# Fitting an antibody to a DUF2624 protein surface

A site that mixes charged and oily side chains poses a chemical problem: a binder must cover the hydrophobic surface without stranding polar groups away from water. This site, on a DUF2624 domain-containing protein from Eubacterium, combines helical glutamates and hydrophobic residues with polar loops. All structures and binding effects here come from computation, not experiment.

Target sequence: MENNIDDILKDKAFDCMDDKNKQELKELCIKMQGKSVEEALPFLMSYSGRLKNSKCTKSEKQAIIKILLSQLNDNERKQIMKFLKIMGM

Starting antibody Fv: VH: QVQLQQSGSEMARPGASVKLPCKASGDFLTYSGIHWVKQRHGHGPEWIGNIIPVVLLINYAEKFKNKVTLTVDRSSRTVYMHLSRLTSEDSAVYYCTRRDFPRGKDYWGQGTSLTVSS VL: DILMTQTPLSLPVSLGDQASISCRSSQNLDDSNRIPSLEWYLQRPGQSPKLLIYKVSNRASGVPDRFSGSGSGTDFTLKISRVEAEDLGIYYCFQRSRNPSTFGGGTKLEIK

Predicted complex (target, then binder):
């Protein structure tokens, strides 16, 4: 799990993030692993608020959010991902 | 501080509908779901369903899906539980409740006592 | 639906006693290799329920350490190491691991 996230964060799409922000994302991914949507939402919404004010592009922000959502269980993840598509995320 | 405010008592006739409010203090509706629980006198509680307003996810227990509709009015920070086609079996106390998962804490409304009688 | 069976239905105790309440689910709650969302609530007379334990063994904020939860699979236990007067009421187990979420039938903790 940690190895997969480390490899993902090497992608150029995440170059908008410094090492501190990448470490925070890793820690949040760990906290979200296996949680329901309801359990994860406080962490996700707090992080998305900080991400809104970052220098990342819309495309980069979407990639970051999708990584966070991928940590949820499969059933809950599918529900929230369908909702985000409807909202254009 | 009162986190979830419910009406104390509601009365209705059989066949009618009722709309039970659960008003939240603060903006916790951004971060958590509201669950509804039915408790008939002398019985244990039953989970009815939940609504997660920020992502508009709604789940119902099968036994309630044709009886109950959950809605939210974000401007008033109020979740509503609509009960339709009321019978005496719907007479109960109805609680709304939410979890604060980061703090490991829950909040319950005081409950609404619904009486359905002719 | 998952049936949650609590035993005993009534548990008379003296203050200071240890108490143990059992909850059994009709299906295994660990089928996703995750810690079950198995919870314990106390409902005192005239009050709404209050969370004591979540995810089997974690105490909710402000809950005294005399309360502990354990178990896995289908069998779960709430223990109170030394019963206080404020602990009296009806205890419910609750699972939110499977839809619909279901409560146990309750265990009344009372002074004998």
């Amino acid at each position: 799990m940690e190895n997969n996230i480390d490899d993902i964060l090497k992608d150029k799409a995440f170059d908008c993030m410094d090492d501190k922000n990448k470490q925070e994302l890793k820690e949040l991914c760990i906290k979200m692993q296996g949680k329901s949507v309801e359990e994860a939402l406080p962490f996700l919404m707090s992080y998305s608020g900080r991400l809104k004010n970052s220098k990342c592009t819309k495309s980069e922000k979407q990639a970051i959010i999708k990584i966070l959502l991928s940590q949820l269980n499969d059933n809950e993840r599918k529900q929230i991902m369908k909702f985000l598509k409807i909202m254009g995320m | 501080q009162v986190q979830l405010q419910q009406s104390g008592s509601e009365m209705a006739r059989p066949g009618a509908s009722v709309k039970l409010p659960c008003k939240a203090s603060g903006d916790f509706l951004t971060y958590s779901g509201i669950h509804w629980v039915k408790q008939r006198h002398g019985h244990g509680p039953e989970w009815i369903g939940n609504i997660i307003p920020v992502v508009l996810l709604i789940n119902y227990a099968e036994k309630f899906k044709n009886k109950v509709t959950l809605t939210v009015d974000r401007s008033s920070r109020t979740v509503y539980m609509h009960l339709s086609r009321l019978t005496s079996e719907d007479s109960a106390v109805y609680y709304c409740t939410r979890r604060d998962f980061p703090r490991g804490k829950d909040y319950w409304g005081q409950g609404t006592s619904l009486t359905v009688s002719s | 639906d998952i049936l949650m069976t609590q035993t005993p239905l009534s548990l008379p105790v003296s203050l200071g006693d240890q108490a143990s309440i059992s909850c059994r689910s009709s299906q295994n709650l660990d089928d996703s290799n995750r810690i079950p969302s198995l919870e314990w609530y106390l409902q005192r007379p005239g009050q709404s329920p209050k969370l004591l334990i979540y995810k089997v063994s974690n105490r909710a904020s402000g809950v005294p350490d005399r309360f502990s939860g354990s178990g896995s699979g289908t069998d779960f236990t709430l223990k109170i190491s030394r019963v206080e007067a404020e602990d009296l009421g009806i205890y419910y187990c609750f699972q939110r691991s499977r839809n619909p979420s279901t409560f146990g039938g309750g265990t009344k903790l009372e002074i004998k």

Numbering is sequential along each chain. H: and L: mark the antibody's heavy and light chains, and unprefixed residues belong to the target. Each mutant is built on, and compared with, the best design so far, called the template.

At the start, H:Y31 rests against P42 and M45, while CDR-H2 covers L41, I80 and F83. H:H35 hydrogen-bonds to E38, and L:R96 and L:K55 form salt bridges with E38 and E39, respectively.

## CDR-H2 and the light-chain loops

What does H:L57M do in CDR-H2?

Result: It is expected to enhance affinity, and the mutant becomes the template. Leucine contacts only Q79, whereas methionine also reaches V37 and I80. Its longer, flexible side chain probably fits this hydrophobic patch better.

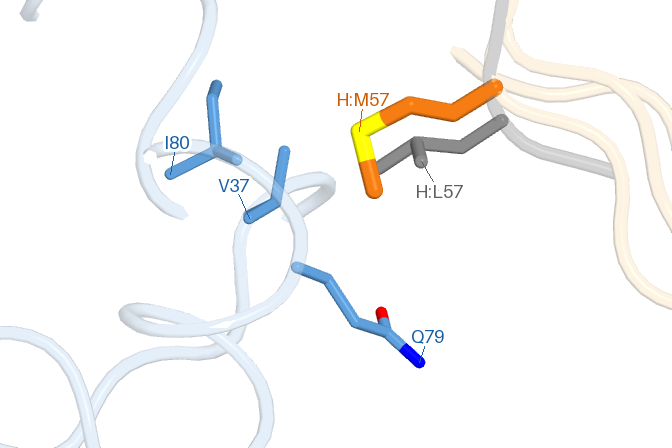
H:L57M beside V37, Q79 and I80, with the old side chain gray, the new one orange and target residues blue. The close-ups each come from a single predicted structure, whose polar contacts are dashed; the text counts only contacts that most of the models share.

How does L:R98H in CDR-L3 fare?

Result: It is predicted to be neutral, so the template stays. Neither side chain holds a steady target contact, although L:R34 loses its contact with N73.

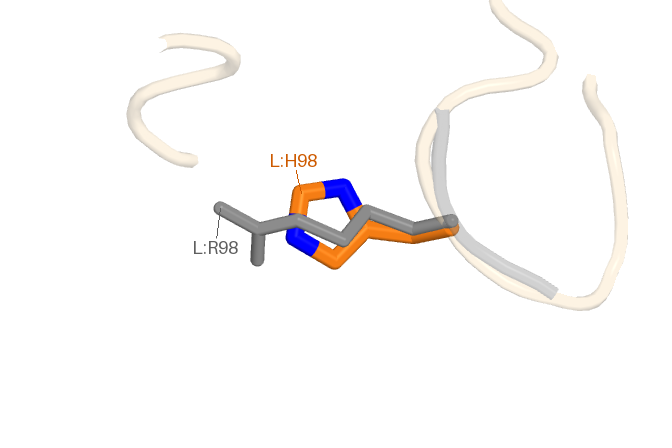
L:R98H, with the old binder overlaid on the new pose and no target residue near enough to draw.

What follows from H:S32R+H:I58T+L:R34G?

Result: Computed binding goes up, and all three substitutions are carried forward. In CDR-L1, arginine's contacts with target G34 and N73 give way to a backbone hydrogen bond from glycine to N73. The pose shifts: H:M57 reaches F83, H:N59 hydrogen-bonds to Q79 and L:D31 meets N73. H:32 still only grazes E38, and H:58 has no steady contact. Removing the arginine may let the loop settle, but no substitution is tested alone.

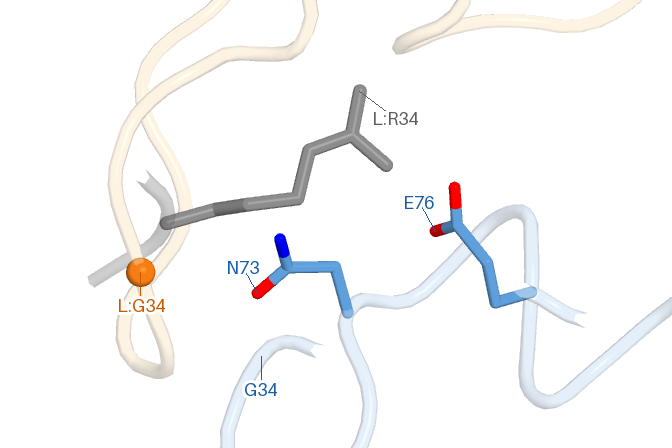
L:R34G with target residues G34, N73 and E76.

How does H:V54K+L:R98H+L:N99T compare?

Result: This mutant is expected to be a weaker binder and is dropped. H:54 lacks a steady contact before and after, and L:H98 only brushes N75 and E76. L:T99 gains a hydrogen bond to Q79, so the contacts do not explain the decline.

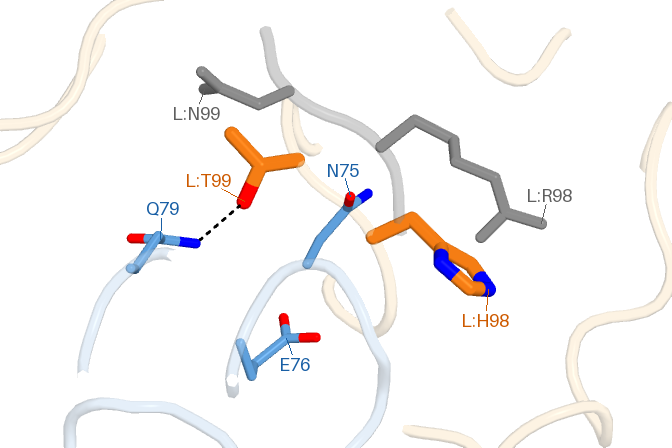
L:N99T and L:R98H near N75, E76 and Q79.

## The heavy-chain loops around E38

What is the effect of H:G33L+H:N59R?

Result: Computed binding falls sharply, and the template stands. The mutant cannot be placed reliably on the target, leaving only the old contacts as clues. The backbone of H:G33 hydrogen-bonds to E38, and H:N59 bonds to Q79. Larger side chains could disrupt either interaction.

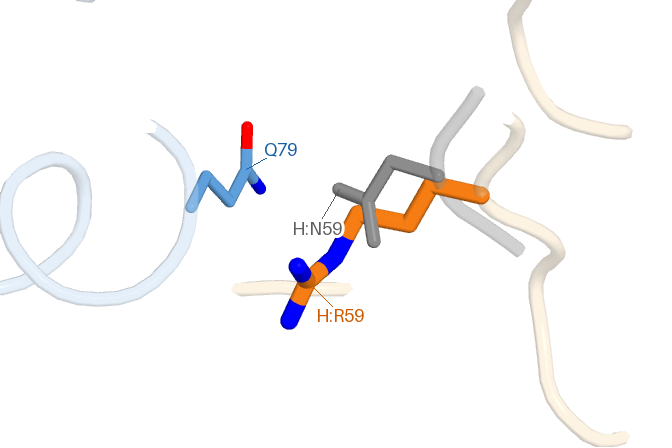
H:N59R shown with Q79.

What happens with H:Y31D+L:G34D?

Result: The pair is predicted to be strongly deleterious and is discarded, with no dependable model of the complex. In the template, H:Y31 covers L41, P42 and M45, a hydrophobic patch ill suited to aspartate. Replacing L:G34 might also disturb its backbone bond to N73.

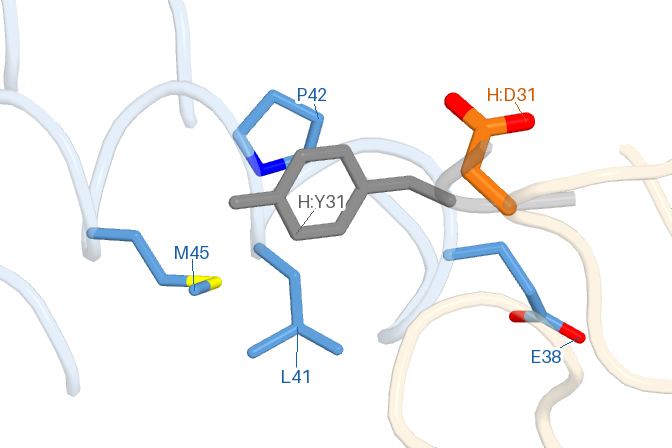
H:Y31D with E38, L41, P42 and M45.

How does H:Y31V+L:S97K+L:R98Y perform?

Result: It is expected to reduce affinity greatly and is not kept. Its binding geometry is uncertain. Valine is hydrophobic but may be too short to span the tyrosine's patch. Both original CDR-L3 residues only skim N75, though their larger replacements could also contribute.

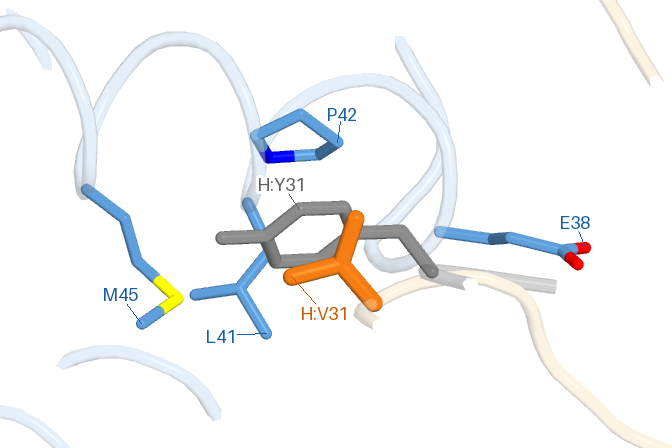
H:Y31V with E38, L41, P42 and M45.

What comes of H:F101W+L:G34T+L:S97W?

Result: A much weaker binder is expected, with no settled pose, so the template remains. H:F101 in CDR-H3 lies against E38 and E39, L:G34 bonds to N73, and L:S97 sits near N75. Every substitution adds bulk, making crowding plausible, but its source is unresolved.

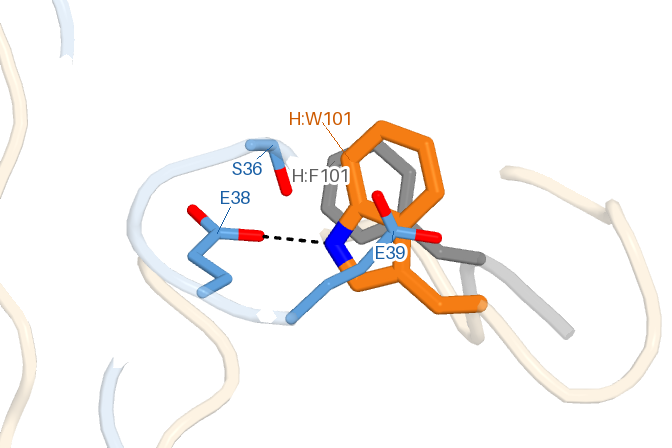
H:F101W beside S36, E38 and E39.

## CDR-H2 and its partner loops

What does H:M57L+L:N33P change?

Result: Computed binding drops steeply, and the mutant, which has no trustworthy pose, is set aside. In the template, L:N33 hydrogen-bonds to the backbones of S70 and L72, and through its own backbone to N73. Proline lacks both the side-chain amide and the backbone NH, so it probably breaks this network. H:M57L also undoes the earlier favorable substitution.

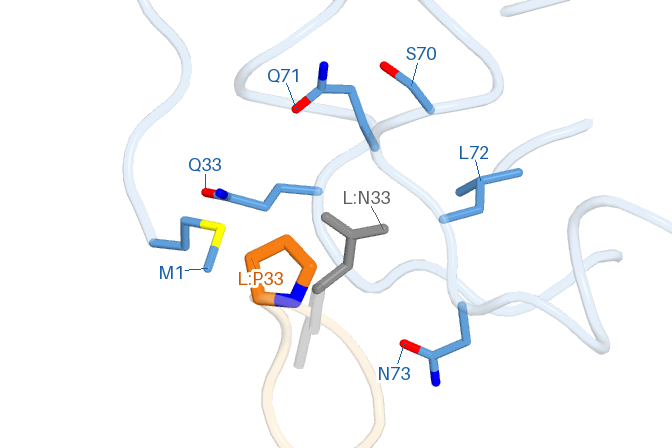
L:N33P with target residues including S70, Q71, L72 and N73.

How does the interface respond to H:G33A+H:I52Y?

Result: The pair is predicted to be deleterious and is not adopted. H:33 loses its backbone bond to E38, and H:52 leaves E38 for V37 and F83. H:V55 gains M87, while H:M57 trades V37 for K82. The new contacts apparently fail to make up for a looser hold on E38.

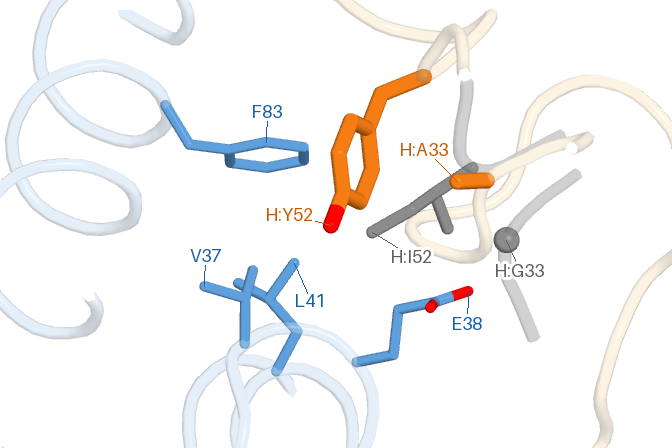
H:I52Y and H:G33A with V37, E38, L41 and F83.

What about H:I52L+L:R96E+L:R98K?

Result: A large loss of affinity is expected, and the template is retained. No reliable pose emerges. Beforehand, H:I52 touches E38 and the backbone of L:R96 bonds to N75. Reversing a charge near an acidic surface may be costly, though the altered shape at H:52 could matter too.

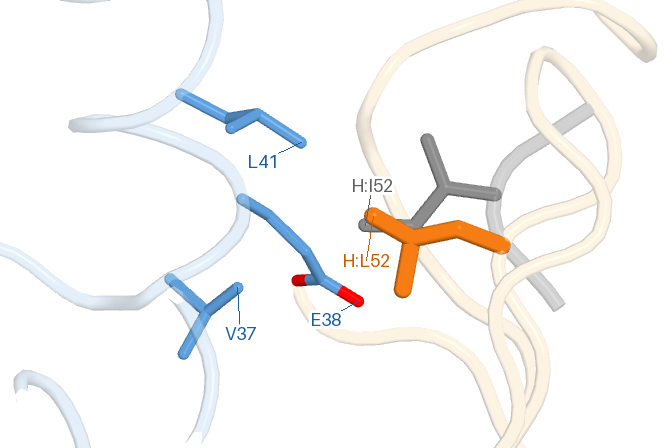
H:I52L near V37, E38 and L41.

## The light chain beside N73 to N75

What does L:N99T do by itself?

Result: Computed binding goes down, so asparagine stays. Threonine replaces a glancing contact with a backbone hydrogen bond to N75 and also bonds to Q79. These gains leave the decline unexplained, but the outcome suggests that this substitution contributes to the loss in H:V54K+L:R98H+L:N99T.

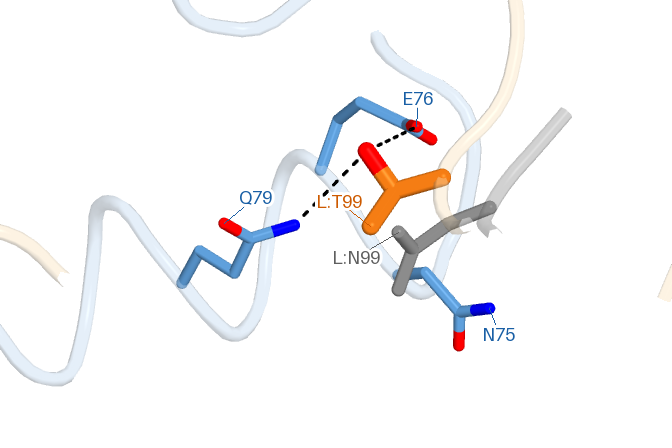
L:N99T near N75, E76 and Q79, with the old binder overlaid on the new pose.

How does H:G104I+L:D31L fare?

Result: The mutant is expected to be a much stronger binder and becomes the template. L:D31 hydrogen-bonds to the backbone of D74 but puts its negative charge near that acidic side chain. Leucine gives up both bond and charge while still touching N73, and L:S97 gains a backbone bond to N75. Relief of repulsion is a likely reason. H:104 has no steady target contact in either form, but an indirect contribution cannot be excluded.

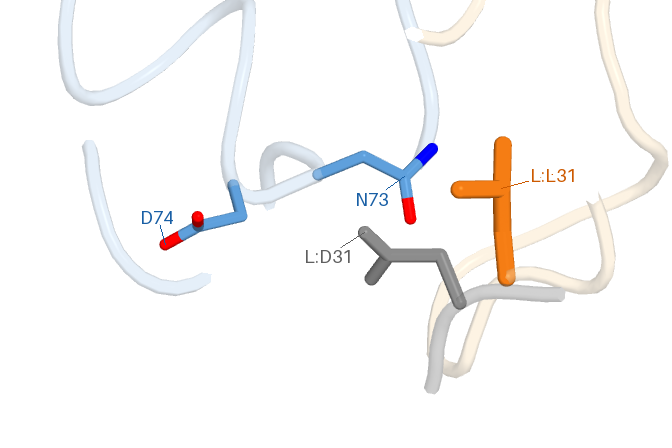
L:D31L beside N73 and D74.

## CDR-H1 and CDR-H3 along E38 to M45

What is the effect of H:Y31M?

Result: It is predicted to be strongly deleterious and is rejected. Tyrosine lies across L41, P42 and M45, whereas the mutant has no well-defined pose. This lone substitution suggests that hydrophobicity is not enough and that the patch favors a broad, rigid ring.

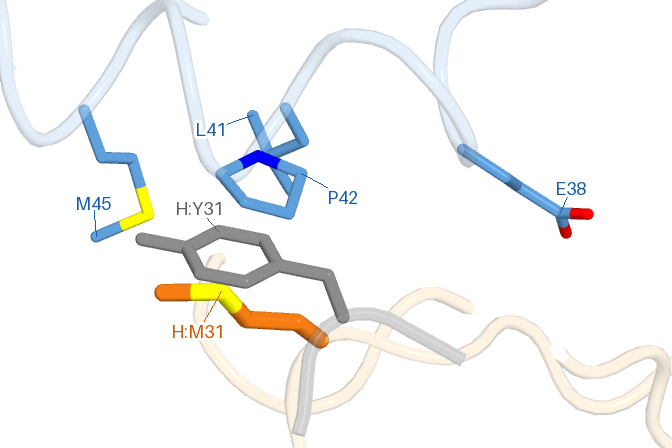
H:Y31M with E38, L41, P42 and M45.

And what of H:Y31M+L:S32A?

Result: Computed binding again falls far below that of the template, which is kept. The mutant's placement is uncertain. L:S32 has only a marginal contact with N73, and losing the tyrosine could account for the whole effect.

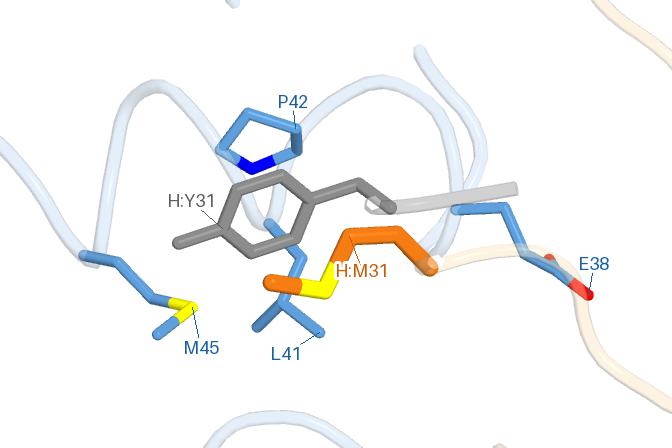
H:Y31M in the double mutant, with E38, L41, P42 and M45.

What does H:F101Y do?

Result: Predicted affinity is essentially unchanged, and phenylalanine stays. Both rings rest against E38 and E39, and the added hydroxyl makes no new contact.

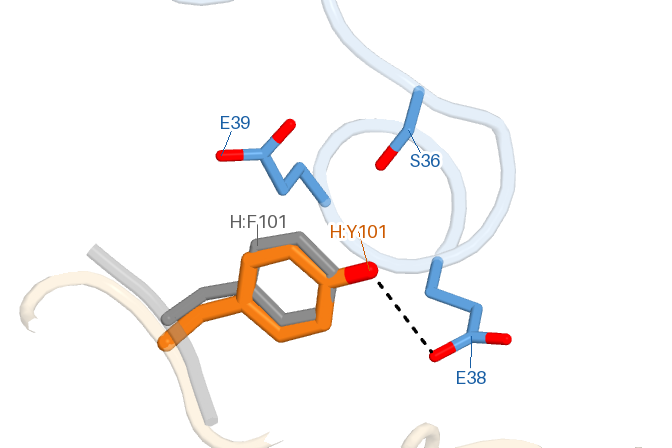
H:F101Y beside S36, E38 and E39.

## The whole interface

The best design carries H:S32R+H:L57M+H:I58T+H:G104I+L:D31L+L:R34G and is expected to bind much more strongly than the starting Fv.

Final sequence: VH: QVQLQQSGSEMARPGASVKLPCKASGDFLTYRGIHWVKQRHGHGPEWIGNIIPVVLMTNYAEKFKNKVTLTVDRSSRTVYMHLSRLTSEDSAVYYCTRRDFPRIKDYWGQGTSLTVSS VL: DILMTQTPLSLPVSLGDQASISCRSSQNLDLSNGIPSLEWYLQRPGQSPKLLIYKVSNRASGVPDRFSGSGSGTDFTLKISRVEAEDLGIYYCFQRSRNPSTFGGGTKLEIK

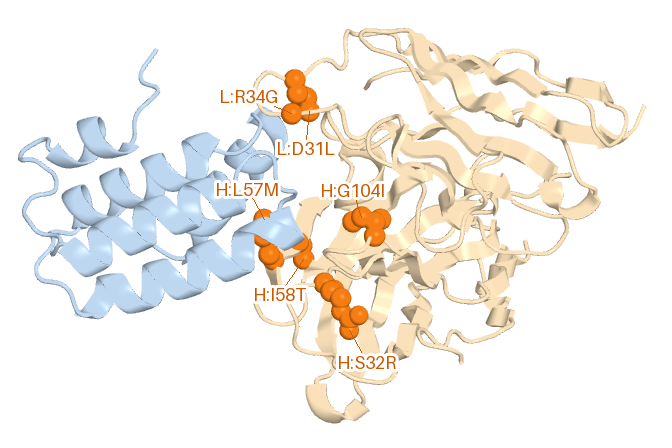
The final complex, with the target pale blue, the binder pale orange and side chains that differ from the start as orange spheres.

On the hydrophobic surfaces, the predictions favor tyrosine at H:31 over L41, P42 and M45, and methionine at H:57 against V37, Q79 and F83. Single substitutions support both choices. At H:101, phenylalanine and tyrosine serve about equally.

Other preferences rest on combined substitutions and modelled contacts. Around E38, they point to glycine at H:33, hydrogen-bonding histidine at H:35 and isoleucine at H:52, with H:N59 bonding to Q79. Along L72 to N75, they favor uncharged leucine at L:31, asparagine at L:33, glycine at L:34 and a small serine at L:97.

The predictions argue against removing the H:31 ring, adding bulk at H:33 or L:34, placing proline at L:33, or putting acidic side chains near the target's own. They also disfavor threonine at L:99, where extra hydrogen bonds come with weaker computed binding.